# Antibody variants against a Nudix hydrolase domain-containing protein

Target sequence: MHQDTFSGAKLMLFVGSQLLVIRRDHAPEIAFQGFLDFPGGGREKPESPVECVLRETYEEVGLTIAPDQLIWCCKNIRADGQTGWFFATHLSFDAALPVRFGGEGLGWSLVQPQAYLASADAIPHFKISLDKYLAFCQGQAPN

Starting antibody Fv, numbered sequentially along each chain: VH: QITLKESGPTLVKPTQTLTLTCTVSGFSLTDYFVHWIRQPPGKALEWLGVIFGSSTTVYNAAFMSRLTITKDNSKNQVVLTMNNMDPVDTATYYCARNGDDSLELAYWGQGTLVTVSS VL: DIQMTQSPSSLSASVGDRVTITCKASQDINKFLAWYQQKPGKAPKLLIYDASNRFTGVPDRFSGSGYGTDFTFTISSLQPEDIATYFCQQYYSMPFTFGQGTKLEIK

Backbone model:
């Protein structure tokens, strides 16, 4: 039920220790012009959040990611009632070599996740989801 | 119930180091950010910095040379350290927590007045 | 740093009056603006976040609107307990910055 009411899905895609981000367009009508976005986007058809994020990631950066490579998720419920999903995955640098830009936005880059948290160019609510994931990772220390 | 409470000295001499502790209850420091904010008497609030759930810190550039924020998740404590205090640093110091899925300062401690004088 | 300019700096009004306070950001901050109430000797209390959303427990007479650079805070029918200083704050980018405040008095 809740999957049918979600508005979109985003992927925190790590390449080694760095986070893959996409610079948003400067078009006057779009939100967060010129900001650092994650792969992902809006729900376009009947699909689950996982199907949405994997479809958008392929479209935007050309990577095929299997559902079981999504090792974490959280929901972001905005005040207007819209639900956004955040997922996380890790690739080696070699697995990310096929990355290509799908033509939306101003291209991709790799940033340190802590630099994203500090950046004025970061989308503000993305910082919350990223930080939750980073804190989760710190709790996974080997015993 | 979410609470934050600042504790530490109320009088500091110029050049000394201020250490304040924010003790929190009702939430985990791994799930939320804690900010430090100050208010000089009769003046606007000034944001000092934040410590994230992941322990990443961001400081206001005006203070970053003498400001350190740390935390101990198991003790529910966030610690502000500010070196080289000056009388202009006299202010009420607050800690505050962000909202559930948003960055606004939703919950505040009661504040503690710190006076810096000879 | 994003500068927040608030007006008026002080204002007197009667119980039952509609009160309006404005806040201007020096650059586009999207919707990421909050309004706080602070009574003398007390910590600020969050009233409005994301420009227009009332925080839990905040009476309906408090409202906010705006987007981008121009924001408005309104008390629809002023009550005696609303004597306080009100200020805006942006949380679009760090450092977070605050307006200088509007001191509200009741005649």
């Amino acid at each position: 039920m809740h999957q049918d009411t979600f508005s979109g899905a985003k992927l925190m895609l790590f390449v080694g220790s760095q986070l893959l981000v996409i610079r948003r367009d400067h078009a006057p009508e779009i939100a967060f012009q010129g900001f650092l976005d994650f792969p992902g986007g809006g729900r376009e058809k009947p699909e689950s959040p996982v199907e949405c994020v994997l479809r958008e990631t392929y479209e935007e950066v050309g990577l095929t990611i299997a559902p079981d490579q999504l090792i974490w998720c959280c929901k972001n419920i905005r005040a207007d009632g819209q639900t956004g999903w955040f997922f996380a995955t890790h690739l080696s640098f070699d697995a990310a070599l096929p990355v290509r830009f799908g033509g939306e936005g101003l291209g991709w880059s790799l940033v340190q996740p802590q630099a994203y948290l500090a950046s004025a160019d970061a989308i503000p609510h993305f910082k919350i989801s990223l930080d939750k994931y980073l804190a989760f990772c710190q709790g996974q220390a080997p015993n | 119930q979410i609470t934050l409470k600042e504790s530490g000295p109320t009088l500091v001499k110029p050049t000394q180091t201020l250490t304040l502790t924010c003790t929190v209850s009702g939430f985990s420091l791994t799930d939320y950010f804690v900010h430090w904010i100050r208010q000089p008497p009769g003046k606007a609030l000034e944001w000092l910095g934040v410590i994230f759930g992941s322990s990443t810190t961001v400081y206001n550039a005006a203070f970053m040379s003498r400001l350190t924020i740390t935390k101990d998740n198991s003790k529910n404590q966030v610690v502000l350290t500010m070196n080289n205090m000056d009388p202009v640093d006299t202010a009420t110091y607050y800690c505050a927590r962000n909202g559930d899925d948003s960055l606004e300062l939703a919950y505040w401690g009661q504040g503690t007045l710190v006076t810096v004088s000879s | 740093d994003i500068q927040m300019t608030q007006s008026p700096s002080s204002l007197s009004a009667s119980v039952g009056d509609r009160v309006t306070i404005t806040c201007k950001a020096s650059q586009d901050i999207n919707k990421f603006l909050a309004w706080y109430q602070q009574k003398p000797g007390k910590a600020p209390k969050l009233l409005i976040y994301d420009a227009s959303n009332r925080f839990t427990g905040v009476p309906d007479r408090f409202s906010g609107s705006g987007y981008g650079t121009d924001f408005t805070f309104t008390i629809s029918s002023l009550q005696p307990e609303d004597i306080a200083t009100y200020f805006c704050q942006q949380y679009y980018s760090m450092p977070f910055t605050f307006g200088q405040g509007t001191k509200l008095e009741i005649k």

All structures and binding effects described here are computed predictions, not measurements.

## The heavy-chain loops around target Asp131

Trial 1 puts leucine in place of both heavy Phe33 and heavy Phe52, and glutamine in place of heavy Gly53. The rings rest on target Ile128 and Leu117, respectively, and both touch target Asp131, which hydrogen-bonds to the glycine backbone. Does this variant weaken or strengthen the predicted association?

Result: It weakens it greatly, so the start remains the working design. No reliable binding arrangement emerges, and the three effects cannot be separated.

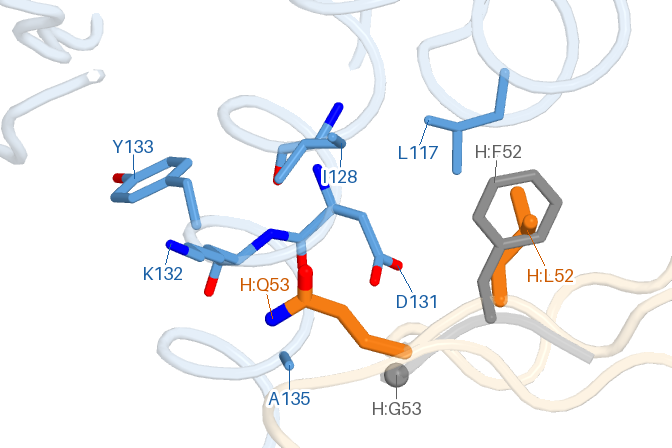
Leucine in place of heavy Phe52 and glutamine in place of heavy Gly53, overlaid on the earlier pose near target Leu117 and Asp131, with old side chains gray, new ones orange and target residues blue. In every panel, a dashed line is a polar contact in that particular model; the discussion ignores those that don't recur across predictions.

Trial 2 puts arginine in place of heavy Ser54, threonine in place of light Asn30 and methionine in place of light Phe32. The serine hydrogen-bonds to target Asp131 and Gln138 and touches Leu134. Both light residues contact target Phe32, and the ring also meets target Pro124. Is this variant a stronger binder than the working design?

Result: No, it is predicted to be far weaker. Its placement is uncertain, and either chain could be responsible.

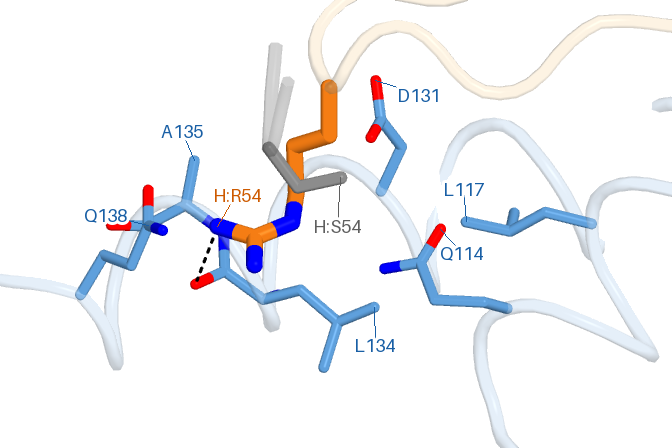
Arginine in place of heavy Ser54, near target Asp131, Leu134 and Gln138.

Trial 3 puts only histidine in place of heavy Ser54, whose backbone and hydroxyl both bond to target Asp131. Does this leave affinity intact?

Result: No, predicted affinity drops sharply, with no dependable pose. A bulky ring probably cannot fit where the small hydroxyl reaches the carboxylate.

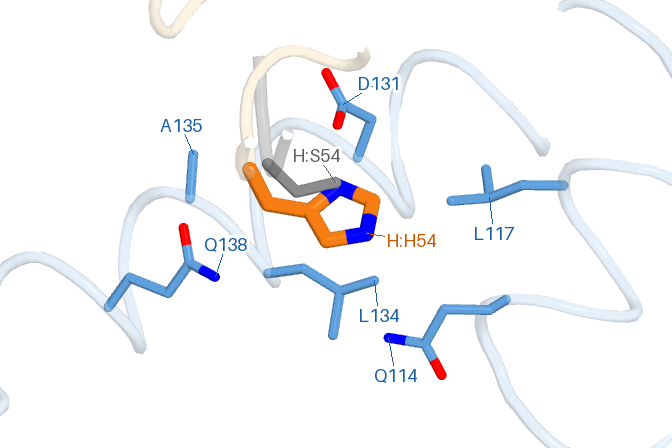
Histidine in place of heavy Ser54, near target Asp131, Leu134 and Gln138.

Trial 4 puts isoleucine in place of heavy Phe52, which lies against target Leu117 and Asp131. What happens to binding?

Result: Modelled binding deteriorates severely, and the antibody cannot be placed with confidence. Hydrophobicity alone seems insufficient: a shorter, branched side chain may not cover the surface that the flat ring does.

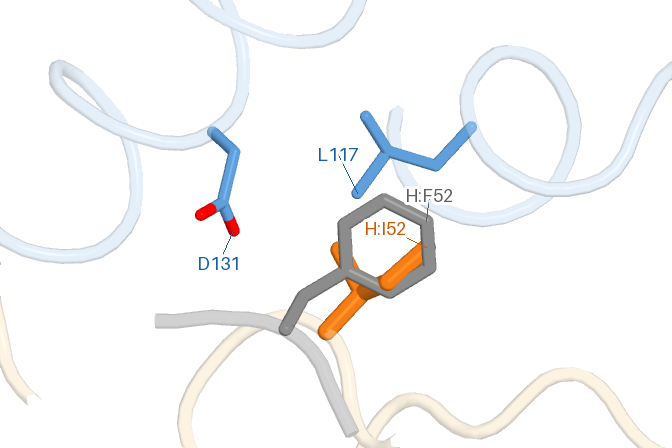
Isoleucine in place of heavy Phe52, overlaid on the earlier pose beside target Leu117 and Asp131.

Trial 5 puts tryptophan in place of heavy Asp31, lysine in place of heavy Phe52 and methionine in place of light Asn30. The aspartate grazes target Lys132, the ring contacts target Leu117 and Asp131, and the asparagine meets target Phe32. Is the computed association weakened or strengthened?

Result: It is much weakened, leaving the new contacts unknown. Losing the heavy Phe52 ring could suffice, given trial 4, though the other replacements may contribute.

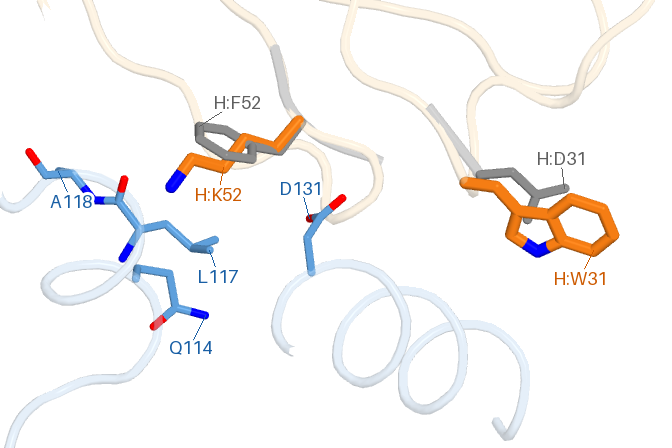
Lysine in place of heavy Phe52 and tryptophan in place of heavy Asp31, overlaid on the earlier pose with target Leu117 and Asp131.

Trial 6 puts lysine in place of heavy Phe33, asparagine in place of heavy Gly53 and glutamate in place of light Phe32. Both heavy residues engage target Asp131, the ring also touching target Ile128, while the light residue meets target Phe32 and Pro124. Is this a stronger binder than the working design?

Result: No, it is expected to be far weaker, and no trustworthy complex appears. Burying charges against nonpolar surfaces is plausibly costly, but no replacement is isolated.

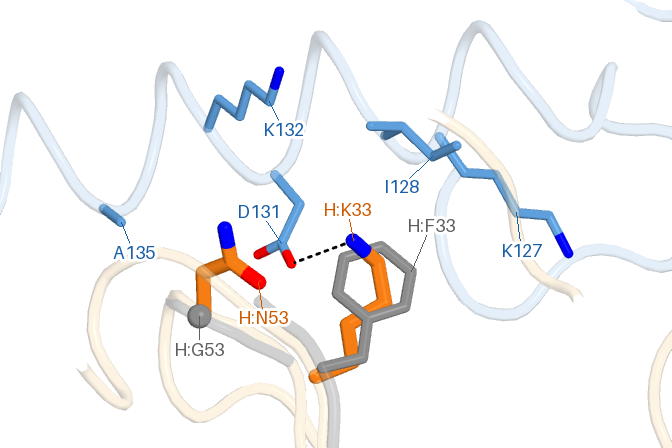
Lysine in place of heavy Phe33 and asparagine in place of heavy Gly53, near target Ile128 and Asp131.

## In and around the heavy-chain footprint

Trial 7 puts serine in place of heavy Thr56, which sits against target Gln114 and Leu117. Does this leave affinity unchanged?

Result: No, predicted affinity increases, and this becomes the working design. The serine only brushes target Gln114. Heavy Asp101 gains a hydrogen bond to target Asn76 but loses its bond to the target Ile77 backbone and its salt bridge with target Lys132. Light Tyr92 reaches target Ala120, and heavy Phe52 leaves target Asp131. These mixed shifts do not explain the gain.

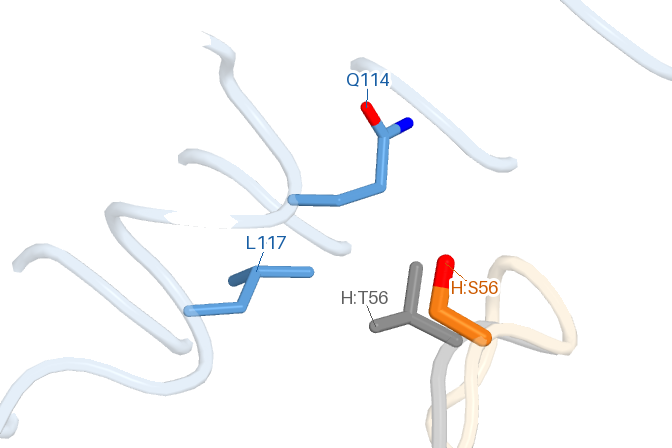
Serine in place of heavy Thr56, beside target Gln114 and Leu117.

Trial 8 puts glutamate in place of heavy Asn98, which makes glancing contact with target Ile128. What happens to binding?

Result: Computed binding deteriorates badly, without a credible pose. So slight a contact explains little, but a longer, charged side chain may be hard to accommodate near nonpolar Ile128.

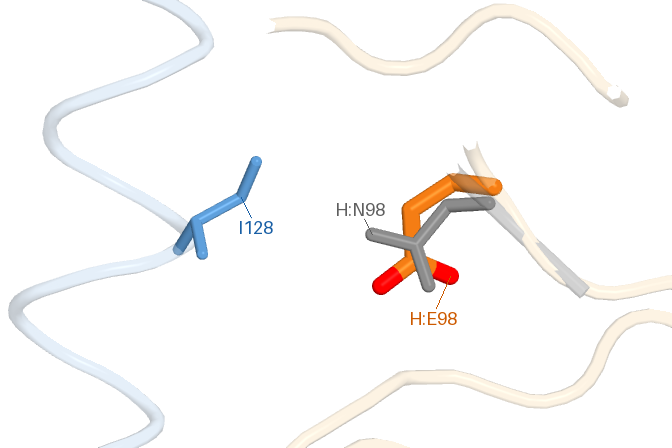
Glutamate in place of heavy Asn98, near target Ile128.

Trial 9 puts proline in place of heavy Ser54, glutamate in place of heavy Val58 and serine in place of light Lys31. Heavy Ser54 bonds to target Asp131 and Gln138, the valine skims target Ala118, and the lysine has no consistent partner. Does this weaken or strengthen the modelled association?

Result: It weakens it greatly, and the geometry is unresolved. Proline lacks both a hydroxyl and a backbone NH, so it may disrupt the hydrogen bonding, although its share is untested.

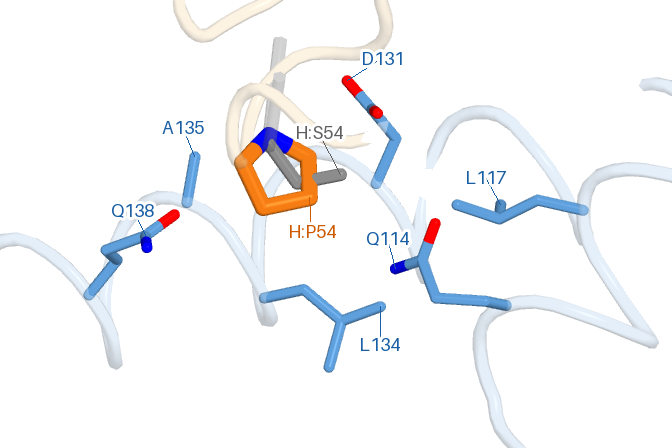
Proline in place of heavy Ser54, near target Asp131 and Gln138.

## The light-chain loops

Trial 10 puts tyrosine in place of light Phe32, which now nestles against target Phe32, Phe35 and Pro124. Is this variant a stronger binder than the working design?

Result: No, it is predicted to be weaker. The ring keeps target Phe32 and Pro124 but loses Phe35. Light Ser93 takes over target Ala120 from light Tyr92, while heavy Phe52 regains target Asp131 and heavy Asp101 its salt bridge. The added hydroxyl may suit this nonpolar patch poorly.

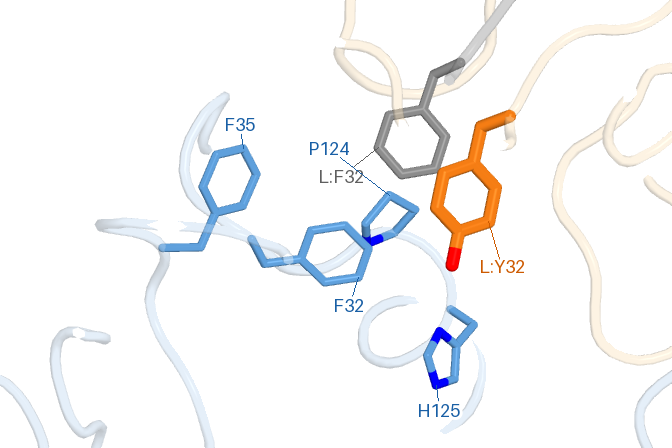
Tyrosine in place of light Phe32, near target Phe32, Phe35 and Pro124.

Trial 11 puts leucine in place of light Phe32, and phenylalanine in place of both light Tyr92 and light Met94. Light Phe32 covers that same patch, the tyrosine contacts target Phe35 and Ala120, and the methionine has no lasting contact. Does affinity stay as it was?

Result: No, computed affinity rises, and all three replacements enter the working design. Light Leu32 touches target Pro124, light Phe92 lies against target Phe32 and Phe35, and light Phe94 grazes target Leu117, Ala118 and Lys127. Heavy Phe52 recovers target Asp131, and heavy Asp101 trades its hydrogen bond with target Asn76 for its earlier links to Ile77 and Lys132. A better hydrophobic fit is plausible, but the credit belongs to the set.

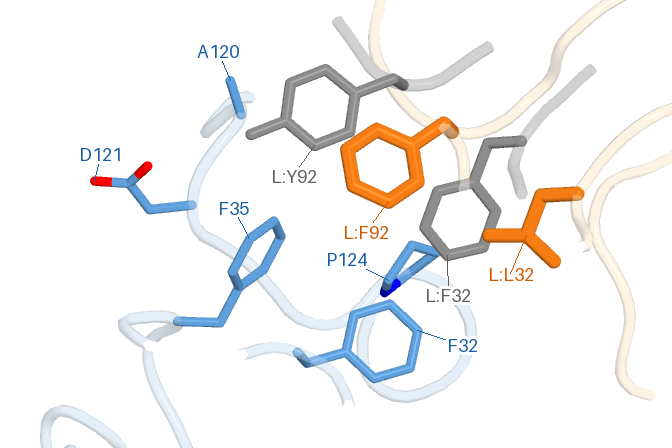
Phenylalanine in place of light Tyr92 and leucine in place of light Phe32, near target Phe32, Phe35 and Pro124.

Trial 12 puts glutamine in place of light Phe55, which has no regular contact with the target. What happens to binding?

Result: Predicted binding stays about level, and the replacement is not kept. Glutamine also finds no partner, which probably explains the tolerance.

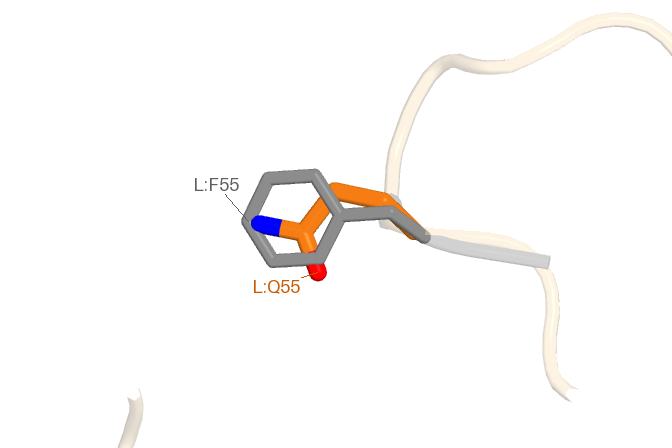
Glutamine in place of light Phe55, with no target residue close enough to draw.

## Around CDR-H3 and CDR-L3

Trial 13 puts tyrosine in place of heavy Gly53, and arginine in place of both heavy Asp101 and light Ser93. The glycine bonds to target Asp131, the aspartate engages target Asn76, Ile77 and Lys132, and the serine touches target Ala120. Does this weaken or strengthen the expected association?

Result: It weakens it severely, giving no convincing arrangement. Crowding at the glycine and repulsion between heavy Arg101 and target Lys132 are both possible causes.

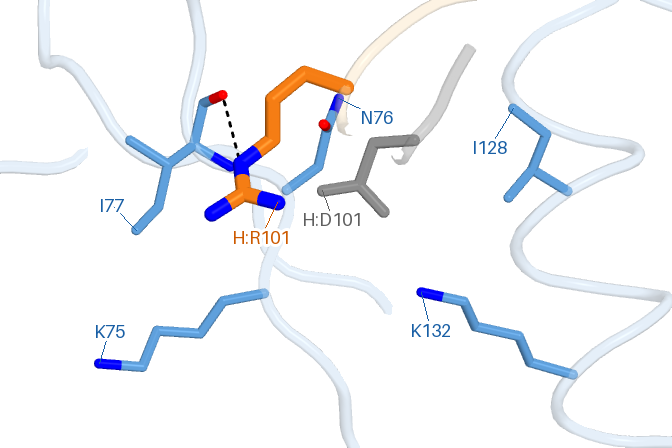
Arginine in place of heavy Asp101, near target Asn76, Ile77 and Lys132.

Trial 14 puts alanine in place of light Phe92, which presses against target Phe32 and Phe35. Is this a stronger binder than the working design?

Result: No, it is modelled as weaker. Alanine loses both rings and merely brushes target Ala120. Among other shifts, light Phe94 settles onto target Ala118, while heavy Phe52 and Ser54 lose target Asp131 and Ala135, respectively. A methyl group is probably too short to reach the aromatic patch.

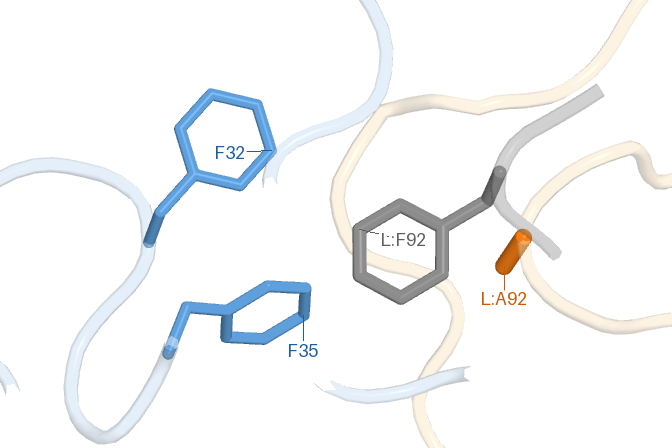
Alanine in place of light Phe92, near target Phe32 and Phe35.

Trial 15 puts phenylalanine in place of heavy Leu103, which contacts target Pro124 and Ile128, and leucine in place of light Phe92, which contacts target Phe32 and Phe35. Does this leave affinity unchanged?

Result: No, predicted affinity increases, and both replacements are kept. Each position retains its partners, with heavy Phe103 adding target Lys127 and light Leu92 adding target Pro124. Light Leu32 gains target Phe32, while heavy Asp101 releases target Asn76 and Ile77. Together the replacements may enclose target Pro124 more snugly, though neither is tested alone.

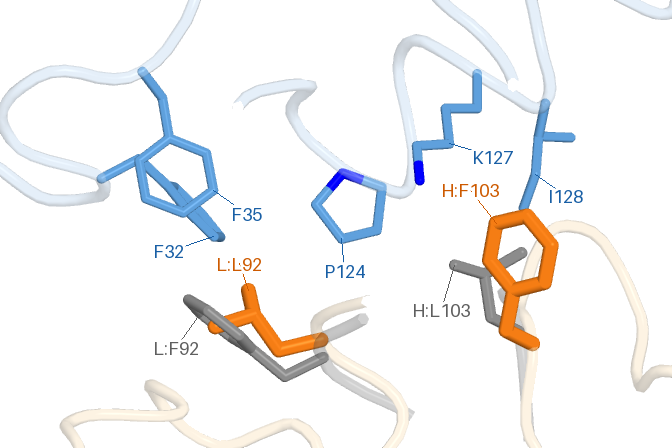
Leucine in place of light Phe92 and phenylalanine in place of heavy Leu103, near target Phe32, Phe35, Pro124, Lys127 and Ile128.

## The whole interface

The trial 15 variant is the best overall, predicted to bind far better than the start. It carries heavy Ser56 and Phe103 with light Leu32, Leu92 and Phe94.

Final sequences: VH: QITLKESGPTLVKPTQTLTLTCTVSGFSLTDYFVHWIRQPPGKALEWLGVIFGSSSTVYNAAFMSRLTITKDNSKNQVVLTMNNMDPVDTATYYCARNGDDSFELAYWGQGTLVTVSS VL: DIQMTQSPSSLSASVGDRVTITCKASQDINKLLAWYQQKPGKAPKLLIYDASNRFTGVPDRFSGSGYGTDFTFTISSLQPEDIATYFCQQYLSFPFTFGQGTKLEIK

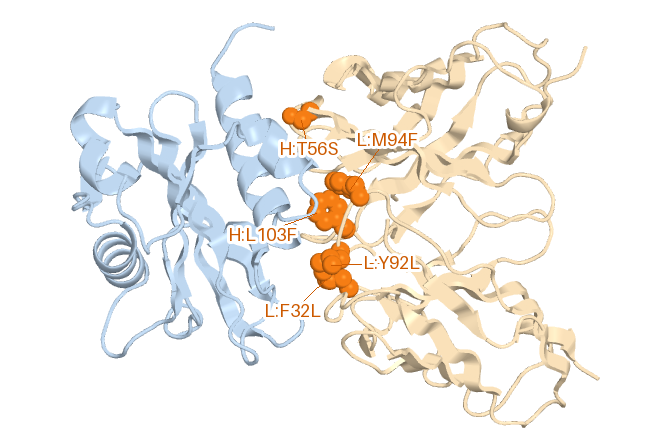
The final complex, with the target pale blue, the binder pale orange and side chains that differ from the start as orange spheres.

Around target Asp131, the predictions favor an aromatic ring at heavy position 52 and a small hydrogen-bonding serine at heavy 54. Keeping heavy Phe33 and Gly53 also looks prudent, though they change only in combinations. The same caveat applies to heavy Asp101 opposite target Lys132, whose salt bridge is absent from one improved design. At heavy 56, serine is preferred to threonine.

Across target Phe32, Phe35, Pro124 and Ile128, the predictions favor substantial nonpolar side chains, with leucines at light 32 and 92 and phenylalanine at heavy 103 as the best combination tried. They argue against histidine at heavy 54, isoleucine at heavy 52, glutamate at heavy 98, tyrosine at light 32 and shrinking light 92 to alanine.